Target, an orphan protein from Gammaproteobacteria (possibly a single domain of it): MIHISQVAPLIDRQFKQLLPKEAVQFKTYKKDRGFLIYCIDPSRFEIVETGFSNTSSVGDMASIKKQAHKALKREFPRSNMVWVTYYKNVDSPSHIDDSNSHQGSLF

Starting design, a 93-residue minibinder: MNSEYSRFREIKVKVNGRNLTVAFYIDKDVGEFWVWIFDSNNNLLVMEVYDLDEEELSMSAEEALDKLVDYFLKYSLEKAVDEYYEEYKDEYQ

This is the structural model for those sequences.
């Protein structure tokens, strides 16, 4: 878990560090809301949002980073601490959202 | 993490007798200035994001942060804190 004020800086770093088929997921303490950023290739990312918004989008780094910042403000309005989970070798980010019975693939 | 394009800063302040922590973050790649205000128990009171203007985008992240932090502390901090506590005053009786 990390402090809420560290999430936006971490997002910025992740867009520079994620490799294809890698993802980072951010969830509230209760794990009922959040979003995931998935690297398709160095110029294309996917964001998957769960909570007040339940959508996915594909775009370039700048557009998906902007969407991630909007999701941070919308989904975490009273969060102090945030769950951060990293995934590697992900073929489809839709497989990560099994929140009740399995943690996502770590490797 | 600090660079020419992004900068983070955290300060402790006292507003109307309350000890608070304020965190600031600039990201020039998306043109944003973030502010978080926490109480002494580390509870999030305020989370705001603002767009950077052309002048701020032309500066380094450190220079833009210096400008925006000074402005926020002088003109915005007390108002933001007062608005939070006025809106939620029944929860803090």
């Amino acid at each position: 878990m990390i402090h809420i004020s560290q999430v936006a800086p971490l997002i910025d770093r992740q867009f520079k560090q994620l490799l294809p088929k890698e993802a980072v997921q951010f969830k509230t303490y209760k794990k009922d809301r959040g979003f995931l950023i998935y690297c398709i290739d160095p110029s294309r990312f996917e964001i998957v949002e769960t909570g007040f918004s339940n959508t996915s989008s594909v775009g370039d780094m700048a557009s998906i980073k902007k969407q991630a910042h909007k999701a941070l403000k919308r989904e975490f309005p009273r969060s102090n601490m945030v769950w951060v989970t990293y995934y590697k070798n992900v073929d489809s980010p839709s497989h990560i959202d099994d929140s009740n019975s399995h943690q996502g693939s770590l490797f | 993490m600090n660079s020419e394009y992004s900068r983070f800063r955290e300060i402790k302040v006292k507003v109307n007798g309350r000890n608070l922590t304020v965190a600031f973050y600039i990201d020039k790649d998306v043109g944003e200035f973030w502010v978080w205000i926490f109480d002494s128990n580390n509870n999030l009171l305020v989370m705001e994001v603002y767009d950077l203007d052309e002048e701020e985008l032309s500066m380094s992240a450190e220079e833009a942060l210096d400008k925006l932090v000074d402005y926020f502390l002088k003109y915005s901090l007390e108002k933001a804190v007062d608005e939070y506590y006025e809106e939620y005053k029944d929860e803090y009786q």

The binder lays its sheet across a largely helical site. Binder Phe8, Tyr25, Trp36 and Phe38 cover the target's N-terminal stretch, from His3 to Pro9. Binder Val30, Glu32, Trp34, Met47, Val49 and Asp51 face a basic target helix bearing Lys65, Lys66, His69 and Lys73, while binder Leu44 reaches the target loop at Arg78 and Asn80.

All structures and outcomes here are computed predictions, not experimental measurements. Each mutant is built on the best design so far, called the baseline.

## Mutant 1: Asn42Asp

Binder Asn42 sits in a loop and hydrogen-bonds to target His3. Judged against the baseline, Asn42Asp improves predicted binding. The aspartate keeps that bond and gains a backbone hydrogen bond to target Asn80, which binder Leu44 gives up. Binder Val30 also picks up target Lys66. A carboxylate may be a better partner for the histidine than an amide. The edit carries forward.

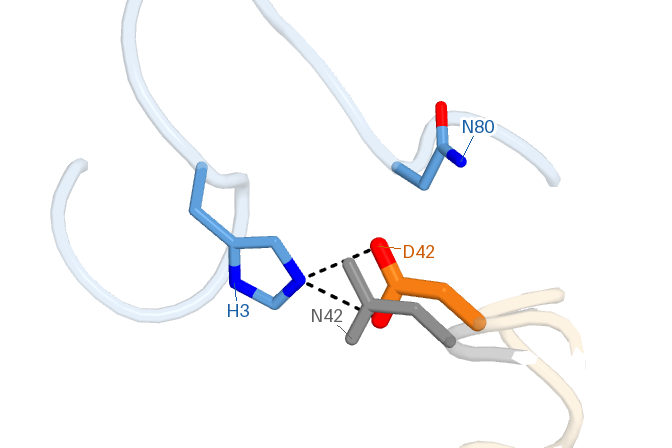
Asn42Asp beside target His3 and Asn80, with the old side chain gray, the new one orange and target residues blue. The close-ups each come from a single predicted structure, whose polar contacts are dashed; the text goes by what most predictions agree on, which may be fewer bonds.

## Mutant 2: Phe8Tyr

Binder Phe8, on the first strand, rests against target Ser5. In the Phe8Tyr mutant, the modelled interaction is preserved. Tyrosine keeps the packing and adds hydrogen bonds to target Ser5 and Gln6, which perhaps only replace bonds to water. The baseline stands.

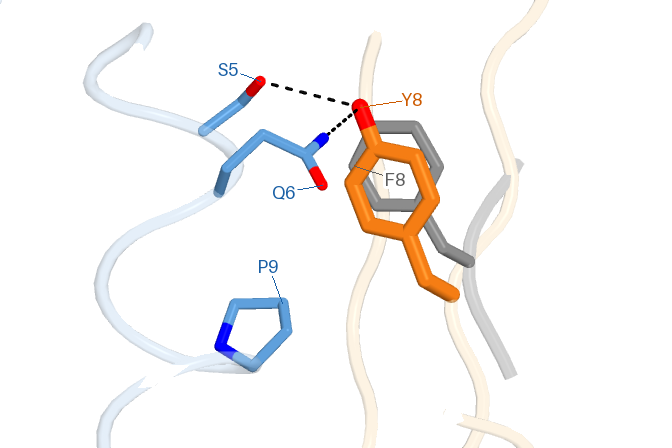
Phe8Tyr with target Ser5, Gln6 and Pro9.

## Mutant 3: Glu32Asp/Glu55Lys

On the third strand, binder Glu32 lies against target Lys66 and His69, forming a salt bridge and a hydrogen bond respectively. Binder Glu55, in the first helix, has no lasting target contact. As a result of Glu32Asp/Glu55Lys, predicted affinity increases.

Asp32 retains only the His69 bond, binder Trp34 gains its own bond to that histidine, and Lys55 stays off the interface. The shorter acid may let the sheet settle better against the helix, though neither edit is tested alone. Both carry forward.

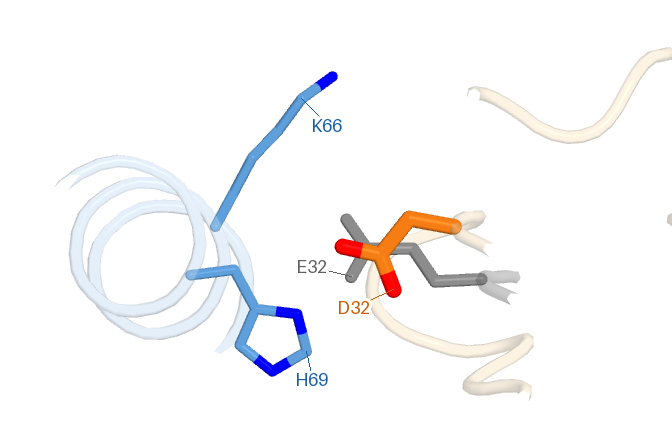
Glu32Asp with target Lys66 and His69.

## Mutant 4: Asp27Leu

Binder Asp27, on the second strand, touches target His69 and lies near the like charge of target Asp12. The predicted interface for Asp27Leu is worse than the baseline's. Leucine packs against Asp12, and binder Val30 loses target His69, although binder Asp32 gains a salt bridge to target Lys66. Placing a hydrocarbon against a charged group probably costs more than relieving the repulsion saves. Asp27 stays.

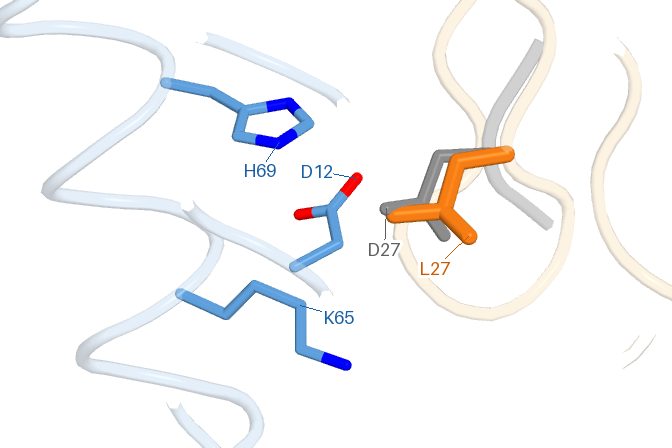
Asp27Leu with target Asp12, Lys65 and His69.

## Mutant 5: Asp29Glu

Binder loop residue Asp29 forms a salt bridge with target Lys65. The prediction for Asp29Glu is unaltered binding. The longer acid reaches target Lys16 as well as Lys65, but bridges between flexible side chains often yield little, which may apply here. The edit is not kept.

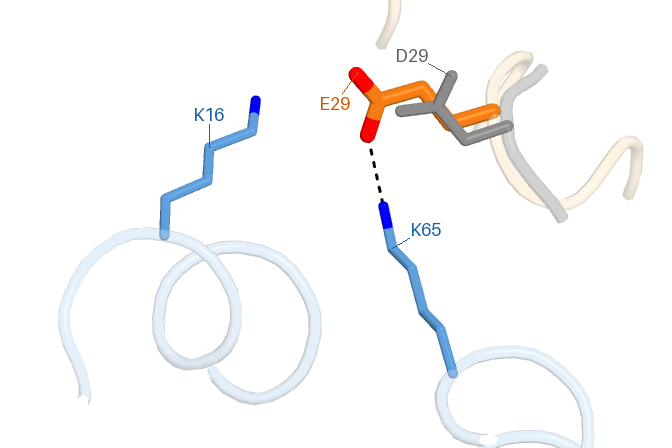
Asp29Glu with target Lys16 and Lys65.

## Mutant 6: Lys67Tyr

Binder Lys67, in the second helix, makes no persistent contact with the target. Relative to the baseline, Lys67Tyr confers no change in computed binding. Tyrosine finds no partner either, presumably because the position is too far from the site. The baseline is unchanged.

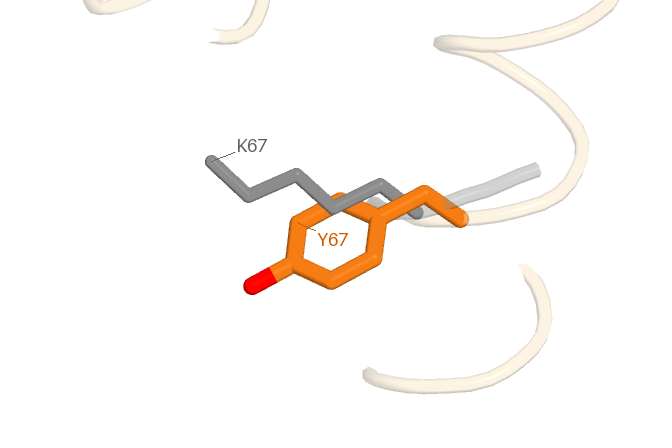
Lys67Tyr, with no target residue near enough to draw.

## Mutant 7: Val30Ile

From its loop, binder Val30 leans on target Lys65, Lys66 and His69. In the Val30Ile mutant, the predicted interaction keeps about the same strength. Isoleucine also reaches target Ala62, binder Asp32 bridges to target Lys66, and binder Met47 meets target Ile4. The contacts do not explain why these additions bring no benefit. Val30 remains.

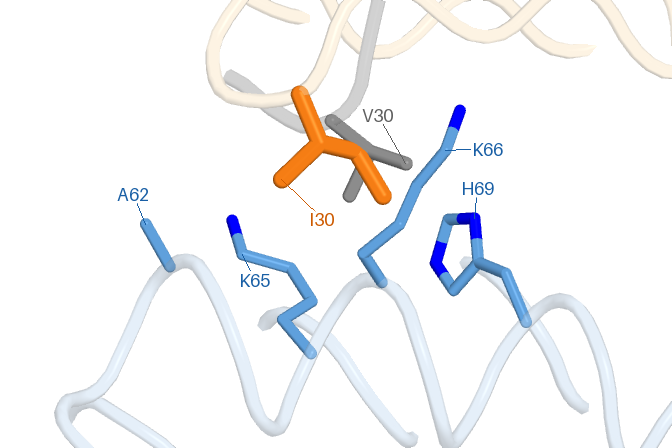
Val30Ile with target Ala62, Lys65, Lys66 and His69.

## Mutant 8: Phe38Tyr

Binder Phe38, on the third strand, covers target His3, Ile4 and Ser5. With Phe38Tyr, expected affinity decreases. Tyrosine hydrogen-bonds to the side chain and backbone of Ser5 but leaves His3 and Ile4.

Among other shifts, binder Asp42 loses its bond to target His3, and binder Tyr25 its bond to target Asp12. Satisfying the hydroxyl seems to pull the ring out of a better packing arrangement. The edit is dropped.

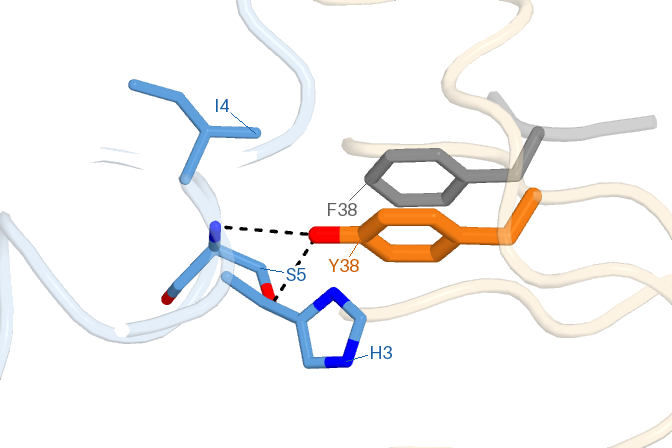
Phe38Tyr with target His3, Ile4 and Ser5.

## Mutant 9: Asp42Gly/Phe72Val

Binder Asp42 bonds to target His3 and Asn80, whereas binder Phe72, in the second helix, is off the interface. Asp42Gly/Phe72Val gives a poorer modelled interface than the baseline. Glycine only grazes both partners, while binder Asn43 and Leu44 bond to Asn80 instead. Losing the His3 bond may be responsible, but the smaller Val72 could also loosen the binder's fold. Neither edit is kept.

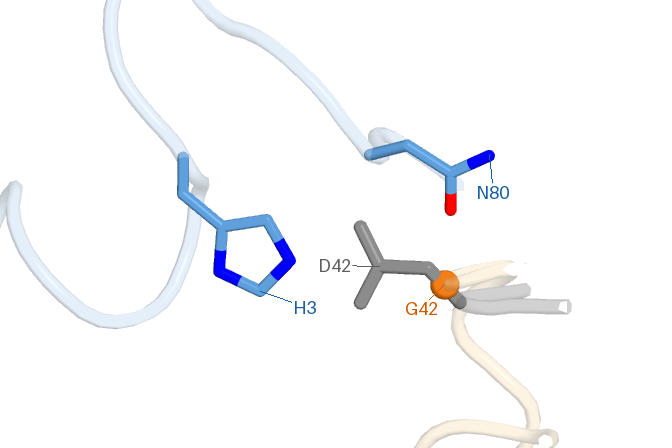
Asp42Gly with target His3 and Asn80.

## Mutant 10: Glu48Pro

Binder Glu48, on the fourth strand, just brushes target Lys73. Modelling Glu48Pro returns unaltered binding. Proline is equally marginal there, and binder Asp27 gains a hydrogen bond to target His69. Proline often disrupts strands, yet this position appears to tolerate it. The baseline stands.

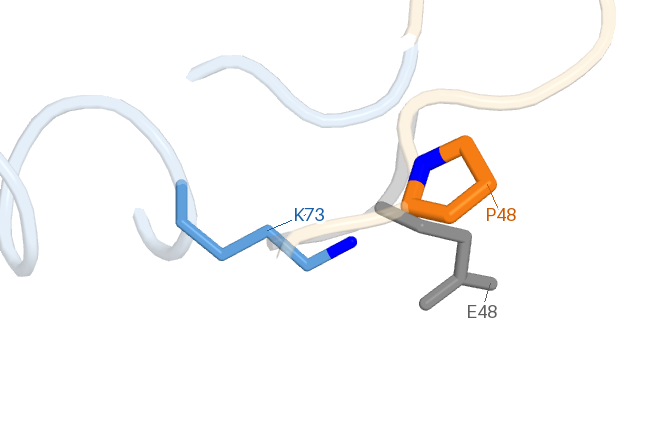
Glu48Pro with target Lys73.

## Mutant 11: Val49Trp

Next along that strand, binder Val49 sits against target Lys73. Judged against the baseline, Val49Trp greatly diminishes predicted binding. Tryptophan touches target Lys70 as well as Lys73, so the contacts alone do not account for the drop. The indole may be too bulky for the space between sheet and helix. Val49 stays.

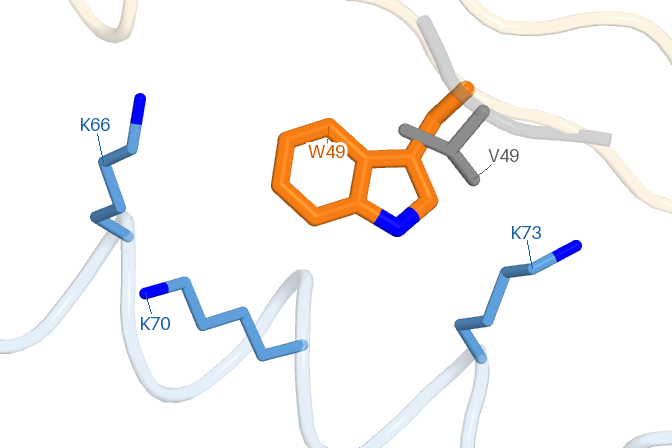
Val49Trp with target Lys66, Lys70 and Lys73.

## Mutant 12: Ala23Tyr/Asp27Asn

On the binder's second strand, Ala23 scarcely reaches target Ser5, and Asp27 lies by target Asp12 and His69. In the Ala23Tyr/Asp27Asn mutant, the computed interaction is maintained.

Tyr23 covers target His3 and Ser5, while binder Phe38 loses Ser5. Asn27 hydrogen-bonds to Asp12 but leaves His69. Each edit may simply trade one contact for another, or their effects may cancel. Neither carries forward.

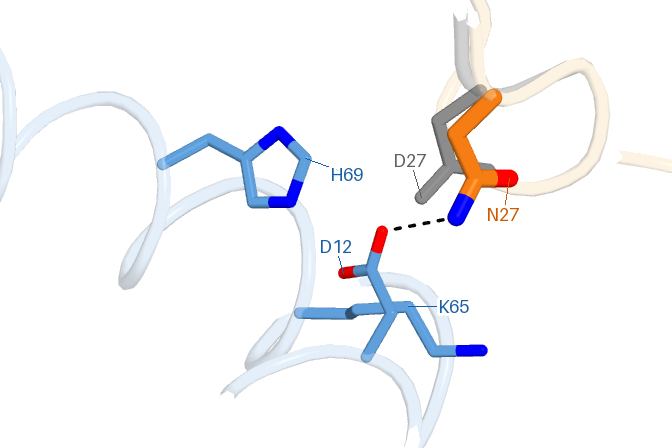
Asp27Asn with target Asp12, Lys65 and His69.

## Mutant 13: Tyr88Gln

Binder Tyr88, in the second helix, hydrogen-bonds to target Arg78. After Tyr88Gln, predicted affinity holds. Glutamine makes no lasting target contact, which suggests that this peripheral bond is dispensable. The baseline keeps Tyr88.

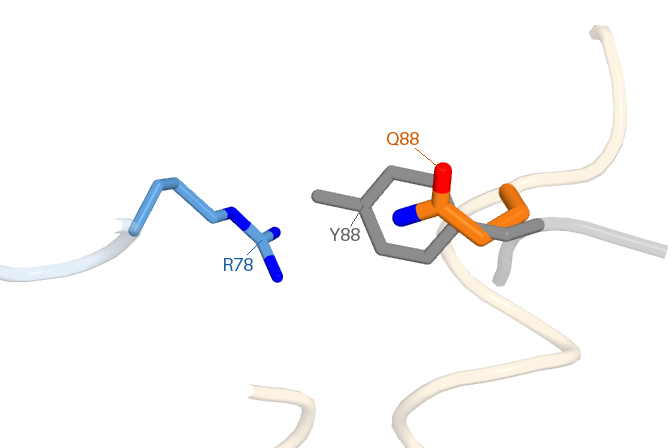
Tyr88Gln with target Arg78.

## Mutant 14: Asp27Arg/Phe38His

Binder Asp27 neighbours target Asp12 and His69, and binder Phe38 spans target His3 to Ser5. The predicted interface for Asp27Arg/Phe38His is far worse than the baseline's. The binder cannot be placed reliably, so no new contacts can be read. Arginine may be repelled by the target's nearby lysines, and histidine may weaken the nonpolar packing, but the effects cannot be separated. Both edits are discarded.

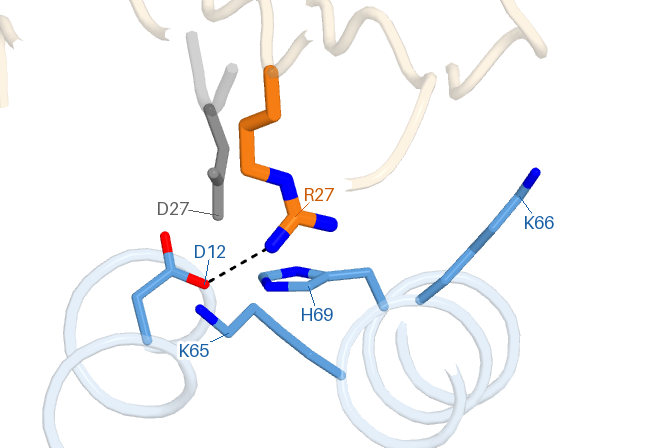
Asp27Arg with target Asp12, Lys65, Lys66 and His69.

## Mutant 15: Phe8His/Tyr88Phe

Binder Phe8 touches target Ser5, and binder Tyr88 bonds to target Arg78. The prediction for Phe8His/Tyr88Phe is impaired binding. His8 bonds to the Ser5 backbone and shifts its packing to target Pro9. Phe88 hardly meets Arg78, which pairs with binder Glu91 instead.

Since Tyr88Gln loses the same bond without penalty, the smaller, more polar ring at position 8 is the likelier cause, though it is not tested alone. The baseline stands.

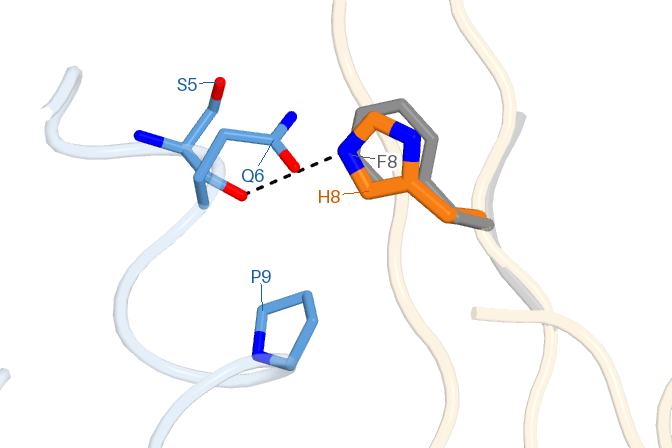
Phe8His with target Ser5, Gln6 and Pro9.

## Mutant 16: Trp34Leu

Binder Trp34, on the third strand, hydrogen-bonds to target His69 and lies across His69, Leu72 and Lys73. Compared with the baseline, Trp34Leu confers improved predicted binding.

Leucine touches only His69, but binder Asp32 gains a salt bridge to target Lys66, and binder Asp42 a further bond to target Asn80. Some contacts lapse, including binder Tyr25 with target Asp12 and binder Leu44 with target Arg78. Less bulk may let the sheet seat itself more favourably against the helix. The edit is kept.

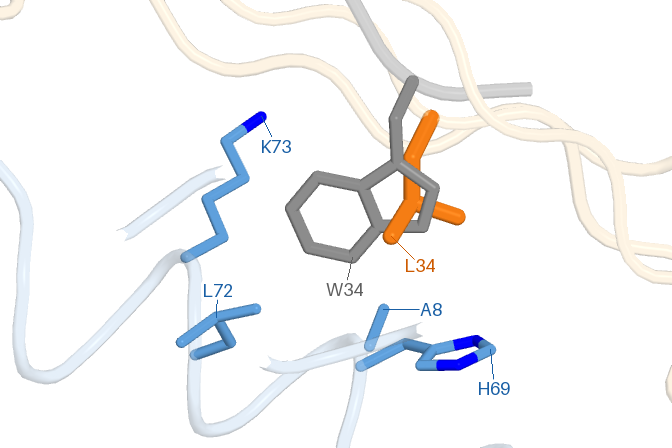
Trp34Leu with target Ala8, His69, Leu72 and Lys73.

## Final design

The best design carries Glu32Asp/Trp34Leu/Asn42Asp/Glu55Lys. It is predicted to bind far better than the start, with a confidently modelled interface.

Final sequence: MNSEYSRFREIKVKVNGRNLTVAFYIDKDVGDFLVWIFDSNDNLLVMEVYDLDEKELSMSAEEALDKLVDYFLKYSLEKAVDEYYEEYKDEYQ

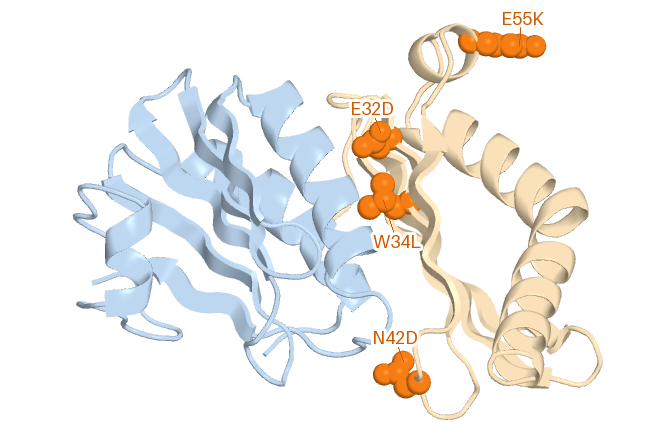
The final complex, with the target pale blue, the binder pale orange and side chains that differ from the start as orange spheres.

## What the target wants

Over target His3 to Pro9, the predictions favour an aromatic patch made of binder Phe8, Tyr25, Trp36 and Phe38, although positions 25 and 36 are untested. Position 38 prefers phenylalanine to tyrosine, while position 8 accepts either. Nearby, aspartate is the favoured residue at binder position 42, linking target His3 and Asn80.

Along the target's basic helix, they favour acids and modestly sized nonpolar side chains. On the binder, that means aspartate at 27, 32 and the unedited 51, leucine at 34, valine at 49, and valine or isoleucine at 30. The support for Asp32 comes only in combination with Lys55.

The predictions disfavour tryptophan at binder positions 34 and 49, and leucine at 27. Arg27, His8, His38 and Gly42 also warrant caution, though each appears only in a double mutant. Extra contacts alone are a poor guide to predicted binding here, and the fit of the whole sheet appears to matter more.